# Substitutions in a minibinder against a Chryseobacterium GNAT domain protein

The starting design is a 64-residue minibinder that lays two helices against its target, an acetyltransferase (GNAT) domain-containing protein from Chryseobacterium. All structures and outcomes described here come from modelling, and none has been measured.

Target sequence: MDFSLLHIRKATENDLDFLLDLRVKTMNEHLINSGLLIDKDAHLQRILYKFEDAHILIYKETTIGLLKIQHRKTEIEIIQLQILPAFQGNGLGKYILNMIIEEASLTKTPITLSVLKINPALKLYVRTGFKIVEENEHSFIMKF

Starting binder sequence: SKEEERKRLEEEAKETTEILKQLREKLEEAKKKGQKFDVGAWEHVIIAQQERLIEIKQQLKELN

Modelled complex:
Amino acid sequence: MDFSLLHIRKATENDLDFLLDLRVKTMNEHLINSGLLIDKDAHLQRILYKFEDAHILIYKETTIGLLKIQHRKTEIEIIQLQILPAFQGNGLGKYILNMIIEEASLTKTPITLSVLKINPALKLYVRTGFKIVEENEHSFIMKF
Amino acid sequence: SKEEERKRLEEEAKETTEILKQLREKLEEAKKKGQKFDVGAWEHVIIAQQERLIEIKQQLKELN
Repeated sequence: MDFSLLHIRKATENDLDFLLDLRVKTMNEHLINSGLLIDKDAHLQRILYKFEDAHILIYKETTIGLLKIQHRKTEIEIIQLQILPAFQGNGLGKYILNMIIEEASLTKTPITLSVLKINPALKLYVRTGFKIVEENEHSFIMKF
Repeated sequence: SKEEERKRLEEEAKETTEILKQLREKLEEAKKKGQKFDVGAWEHVIIAQQERLIEIKQQLKELN
């Protein structure tokens, strides 16, 4: 995969149909297996949460995912990183995480995130160097 | 204390200035490689660091 073809733009309200589809394809199984809400209103609430920090991932001409990331003074929070299943398994998620890690290193800022315990993305975060620092009923809080 | 706060802010300004120099180098490197995702990421954090530096300088001015 040629990562020079990846780019990012700020999300707008015109992206909401894509973002709903993305959540269904990437999150519904995990939410169901965790006993969490999966209806459209629940997905919309999560999508709209900190929407000003939402960015659309584009590979070539194709919208492929979401990076919702907040740069606070004392930490970088990865709020959401979601990639369409058809674009998974090719190193794209690791490439994005490594860029954020490099940014964090240069700014001497920790990275935090929350991930469902059963979400296979947990394996990616561990492999990339994130550590579990807190456990909630359904989720791990991880830090780099 | 006022003196303690001034020293902290001056140290932070110096650190932020050094971070900005490194970020600009990364931005130029990414531009040369045609890495659009990386360019966008470096531009974003540079703006955030510039805004922080402006805020620090304003706070130092208010302490005098």

The binder's first helix rests I19, Q22, L23 and K26 on target L106 and T107, with K26 also forming a salt bridge to target E102. On the second helix, binder F37 lies among target L6, I8, Y95, I96 and M99, while D38, A41, W42 and V45 follow the target helix from Y95 to L106. Binder H44 and R52 reach target H71 and K73, respectively.

Each candidate carries substitutions in the template, the best binder so far, and is compared with it.

## D38V

D38V is predicted to bind more weakly than the template. The aspartate hydrogen-bonds to target Y95 and packs against target M99. Valine keeps the packing but has no polar group to offer the tyrosine, which probably accounts for the decline.

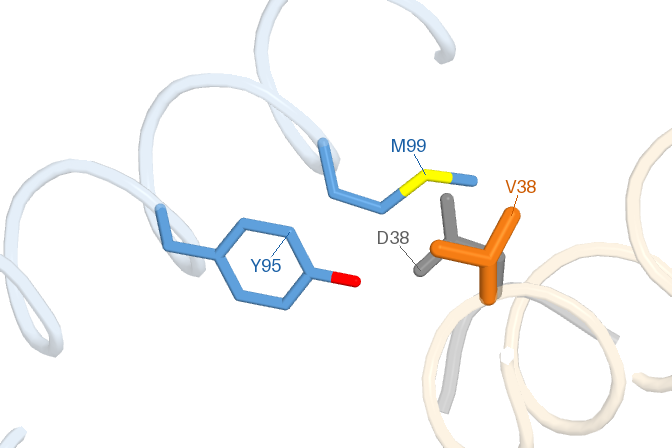
D38V beside target Y95 and M99, with the old side chain in gray, the new one in orange and target residues in blue. These views use one predicted model apiece and draw its polar contacts as dashes; only those that persist from model to model count as bonds in the text.

## I19W and K26T

With I19W and K26T, predicted binding is much weaker, and the candidate cannot be placed reliably on the target. Tryptophan may be too bulky where isoleucine meets target T107, and threonine cannot reproduce the lysine's salt bridge to target E102. Either could be responsible.

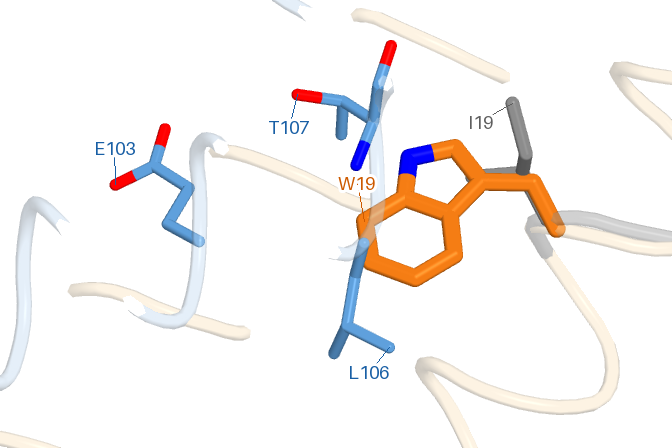
I19W, overlaid on the earlier design's pose, with target E103, L106 and T107.

## G40E and V45S

The candidate carrying G40E and V45S is predicted to bind more tightly. Glycine makes no consistent contact, whereas glutamate reaches target I8. Serine stays against target E103, as valine does, and adds a hydrogen bond, a plausible advantage beside a carboxylate. Their separate contributions are unknown, and both enter the template.

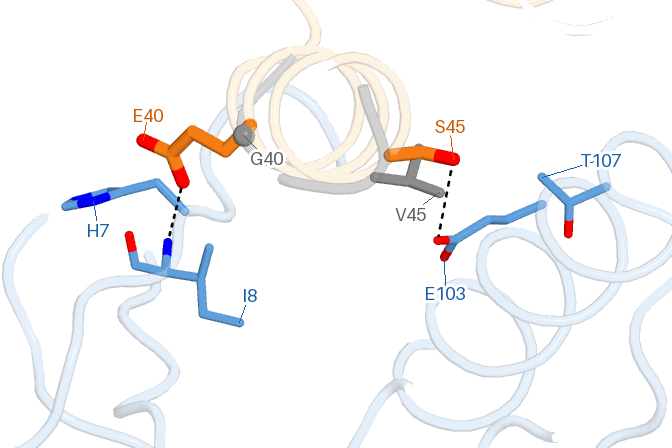
V45S and G40E with target H7, I8, E103 and T107.

## K26R and S45H

Combining K26R with S45H weakens predicted binding. Arginine preserves both the salt bridge to target E102 and the packing on target L106. Histidine adds contact with target H71 but forfeits the serine's hydrogen bond to target E103. That makes position 45 the likelier cause, although binder R52 gains a hydrogen bond to the backbone of target R72.

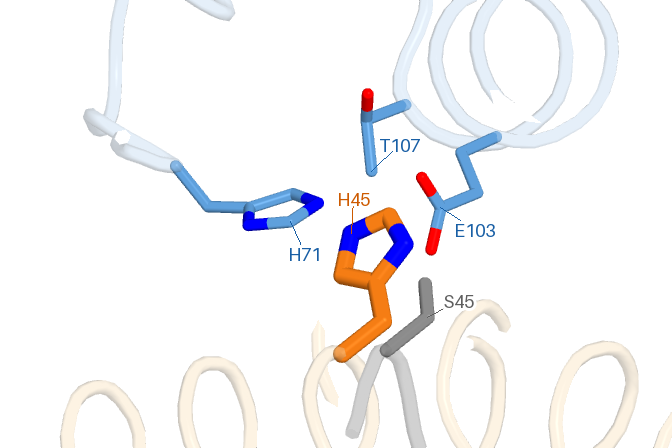
S45H with target H71, E103 and T107.

## D38M

D38M is predicted to bind much more weakly. Like valine, methionine retains contact with target M99 and loses the hydrogen bond to target Y95. Two differently shaped nonpolar residues sharing this loss suggest that the tyrosine needs a polar partner.

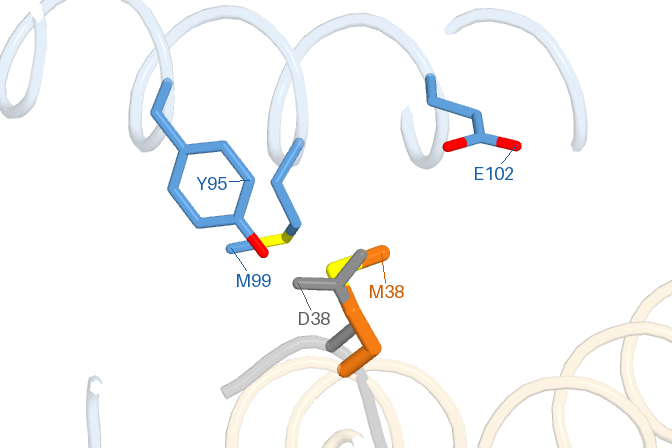
D38M with target Y95, M99 and E102.

## Q35E and Q49E

Predicted binding falls sharply with Q35E and Q49E. Binder position 35, in the loop, only grazes the target before and after, and position 49 stays against target T107. These contacts do not explain the drop. Added negative charge may be unwelcome near a helix bearing target E102 and E103, but that is conjecture.

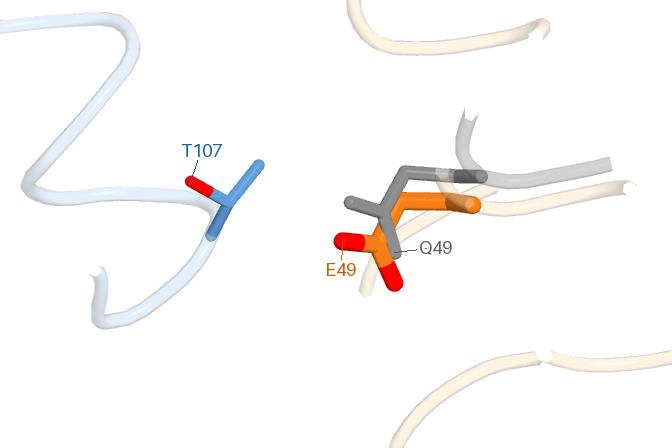
Q49E beside target T107.

## R52F

On its own, R52F yields a candidate predicted to bind more tightly. The arginine holds a positive charge close to that of target K73. Phenylalanine removes this pairing and packs against target R72 and K73, whose long aliphatic segments can support a ring, while binder A48 comes to rest on target H71. Reduced repulsion and better packing probably both contribute. F52 is carried forward.

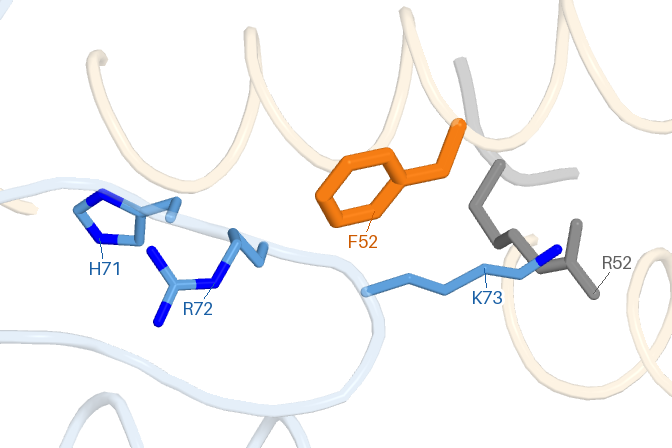
R52F with target H71, R72 and K73.

## I19L and F37L

I19L with F37L is predicted to bind far more weakly, and no dependable pose emerges. In the template, F37 sits in a hydrophobic patch around target L6, I8 and Y95, and its backbone hydrogen-bonds to that of L6. Leucine may fill this space poorly, though the milder change beside target T107 cannot be excluded as a cause.

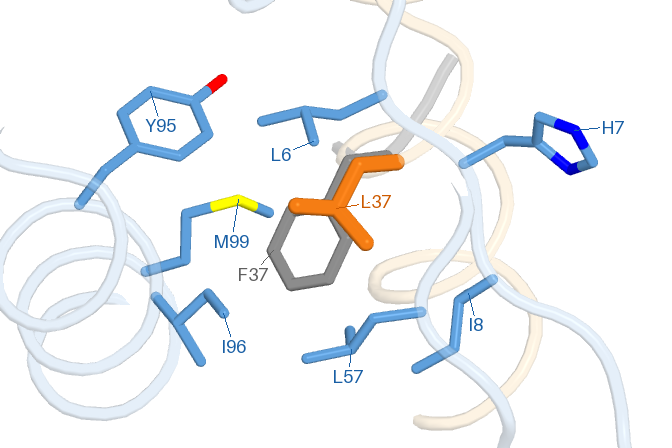
F37L with target L6, H7, I8, L57, Y95, I96 and M99.

## L23F and F37H

Much weaker binding is also predicted for L23F with F37H, again without a trustworthy pose. Histidine keeps a ring at position 37, but a smaller, more polar one that seems ill suited to the hydrophobic patch. Phenylalanine at position 23 could separately crowd target L106.

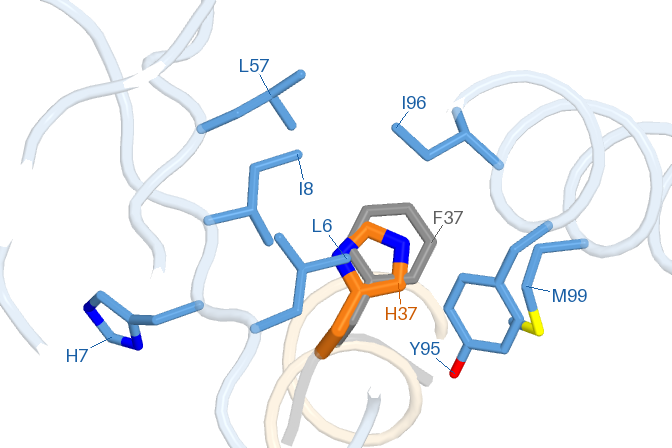
F37H with target L6, H7, I8, L57, Y95, I96 and M99.

## D38Q and A41F

Together, D38Q and A41F tighten predicted binding. Glutamine keeps the hydrogen bond to target Y95, showing that this contact needs no negative charge. Where alanine touches only target M99, phenylalanine extends across target M99, I100 and E103. Nearby, binder E40 gains a hydrogen bond to target H7, while binder F37 loses touch with target I96 and M99.

Broader coverage of the target helix is a plausible source of the gain, although neither substitution is tested alone. This candidate becomes the template.

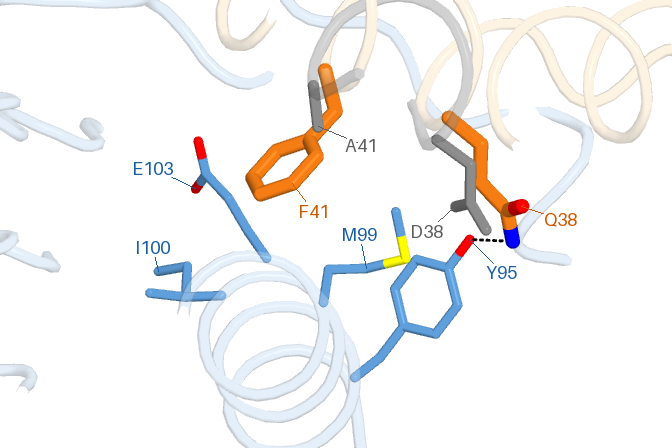
A41F and D38Q with target Y95, M99, I100 and E103.

## K26E and E40K

The charge reversals K26E and E40K are predicted to weaken binding greatly. At position 26, the salt bridge to target E102 gives way to neighboring negative charges. Lysine at position 40 still touches target I8 but loses the hydrogen bonds to target H7 and the I8 backbone. The backbone bond between binder F37 and target L6 also disappears. Repulsion is a likely contributor, but the disruption extends well beyond it.

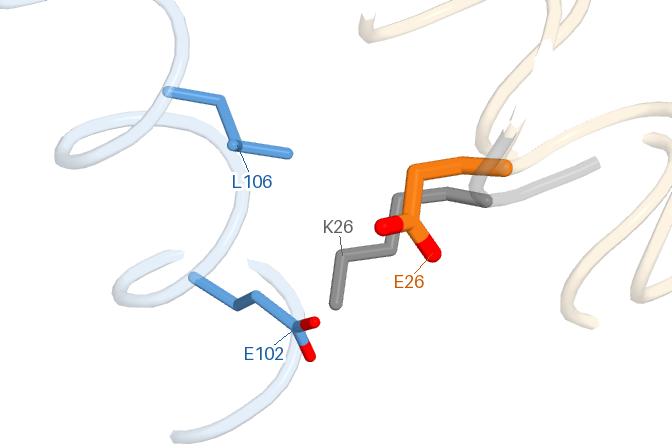
K26E with target E102 and L106.

## I19Q and F41Y

I19Q and F41Y leave predicted binding about the same. Glutamine adds a hydrogen bond to the backbone of target T107. Tyrosine keeps the ring's packing and adds a hydrogen bond to target E103. The new bonds may merely repay the cost of drawing polar groups out of water. The template is retained.

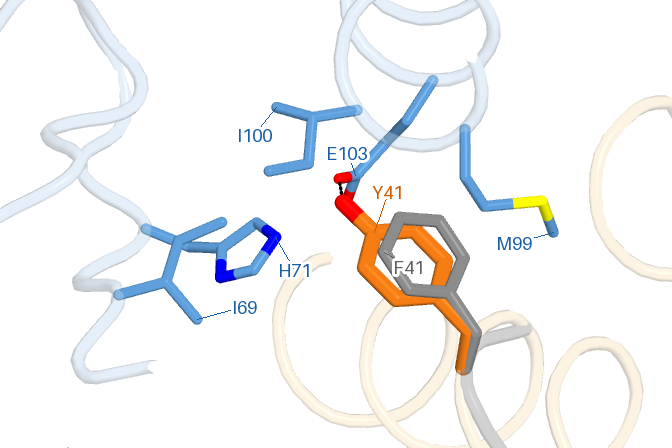
F41Y with target I69, H71, M99, I100 and E103.

## Q38H and H44N

A candidate with Q38H and H44N is predicted to bind about as tightly as the template. Histidine at position 38 maintains the hydrogen bond to target Y95 and the contact with target M99, consistent with a preference for hydrogen-bonding side chains. Binder H44 now lies against target H55, which the smaller asparagine only brushes. Neither substitution is kept.

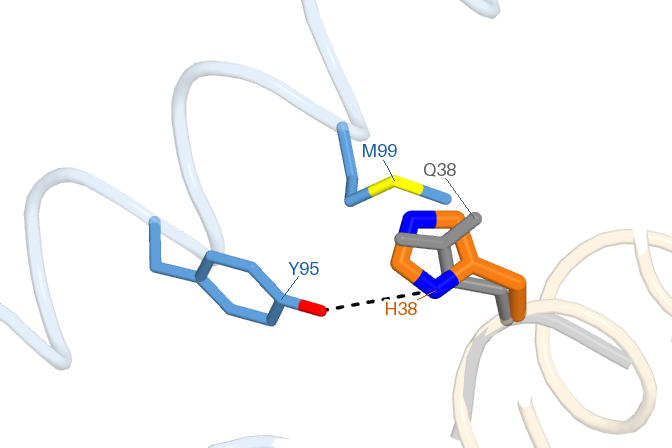
Q38H with target Y95 and M99.

## K36G and H44N

Pairing K36G with H44N makes no appreciable difference to predicted binding. Lysine and glycine at position 36 both make only glancing contact near target L6, and asparagine again loosens the contact with target H55. Neither original side chain appears essential, and the template stands.

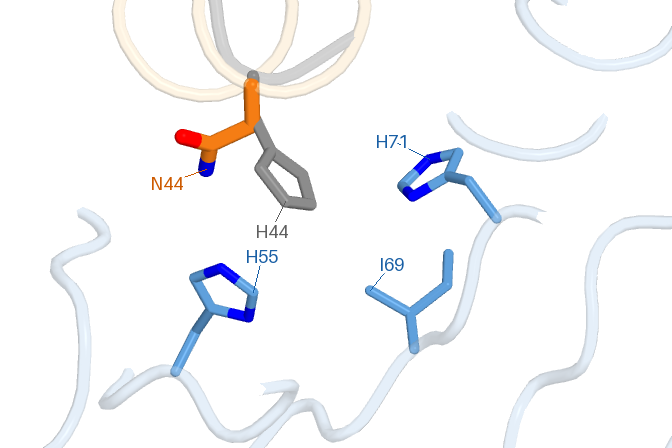
H44N with target H55, I69 and H71.

## I19M and E40T

Predicted binding is essentially unchanged by I19M and E40T. The longer methionine reaches target K108 as well as T107. Threonine keeps contact with target I8 but lacks the glutamate's hydrogen bonds to target H7 and the I8 backbone. Either those bonds contribute little or the added packing offsets their loss. The pair is not adopted.

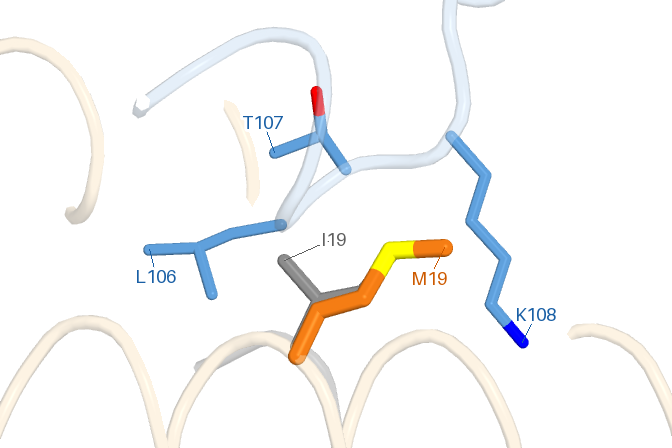
I19M with target L106, T107 and K108.

## F37N and F52M

F37N with F52M is predicted to bind much more weakly. Methionine preserves the contacts of position 52 with target H71, R72 and K73. Asparagine, however, gives up the packing on target L6 and I8 and the backbone bond to L6, instead hydrogen-bonding to target Y95 and the backbone of target F3. Binder Q38 loses its own bond to Y95. The rearrangement points to position 37, where polar contacts seem a poor exchange for a buried ring.

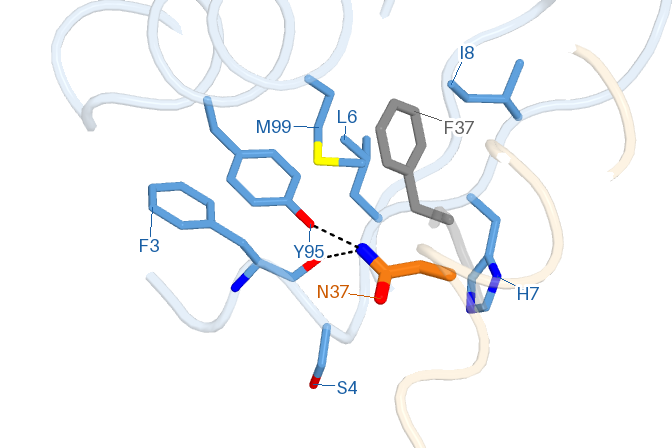
F37N with target F3, S4, L6, H7, I8, Y95 and M99.

## S45W

S45W alone causes a large drop in predicted binding. Tryptophan still hydrogen-bonds to target E103 and additionally reaches target H55, I69 and H71. Yet binder L23 loses target L106, and binder F37 loses its backbone bond to target L6. The bulky ring may displace the binder, trading established contacts for local ones.

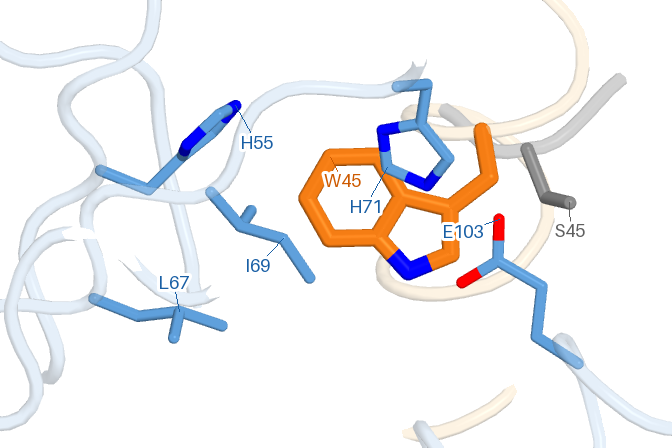
S45W with target H55, L67, I69, H71 and E103.

## F41L and H44A

With F41L and H44A, the binder is predicted to bind more weakly. Leucine meets the same target residues as phenylalanine, M99, I100 and E103, with a smaller surface. Alanine leaves target H55 and only skims target H71. Binder F37 gains packing, but binder W42 loses target M99 and binder E40 loses its bond to target H7. Since asparagine is tolerated at position 44, the missing ring at 41 is the stronger suspect, though alanine may also contribute.

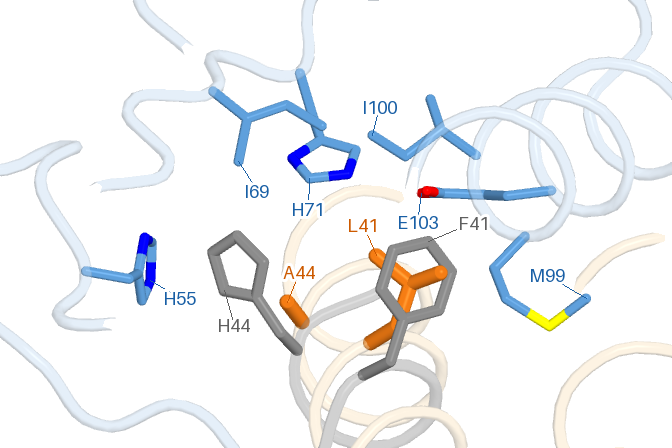
F41L and H44A with target H55, I69, H71, M99, I100 and E103.

## Q22H and Q35F

Q22H and Q35F are predicted to bind on a par with the template. Histidine makes less contact with target L106 than glutamine does, and phenylalanine in the loop simply takes over the contact with target S4. Both positions appear peripheral, and the template is unchanged.

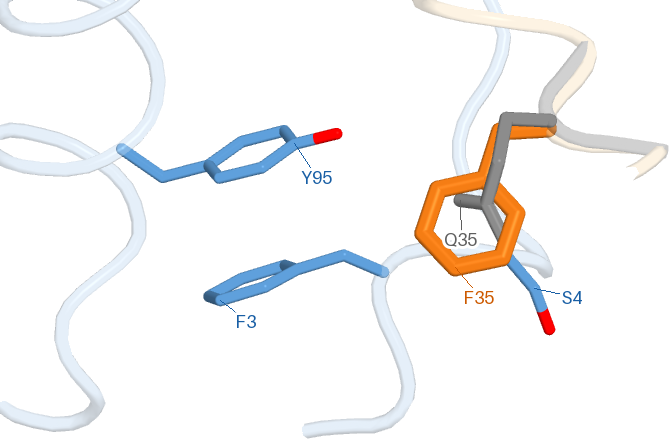
Q35F with target F3, S4 and Y95.

## The resulting design

The best design carries D38Q, G40E, A41F, V45S and R52F, all on the second helix. It is predicted to bind much more tightly than the starting design, with a confidently modelled interface.

Final binder sequence: SKEEERKRLEEEAKETTEILKQLREKLEEAKKKGQKFQVEFWEHSIIAQQEFLIEIKQQLKELN

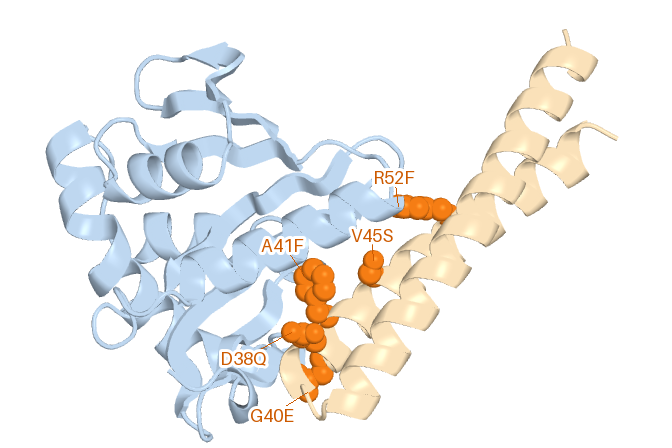
The final complex, with the target in pale blue, the binder in pale orange and side chains that differ from the start as orange spheres.

## What the predictions favor

The predictions favor a hydrophobic core along the binder's second helix: phenylalanine at 37 against target L6, I8 and Y95, and an aromatic ring at 41 over target M99, I100 and E103. Every candidate replacing F37 fares much worse, though each carries another substitution. Binder W42 spans target M99, E102, E103 and L106 but is never varied.

Around this core, the favored designs have a hydrogen-bonding side chain at binder position 38 for target Y95, a small polar one at 45 for target E103, a positive one at 26 for target E102, and an uncharged, hydrophobic one at 52 beside target R72 and K73. Glutamate at 40 engages target H7 and I8, although threonine is tolerated alongside I19M. Binder positions 19, 22, 35, 36 and 44 accept some variation.

The predictions argue against nonpolar residues at 38, bulky ones at 45, and like charges facing target E102 or K73. Extra contacts do not appear to compensate when a substitution unsettles those already in place.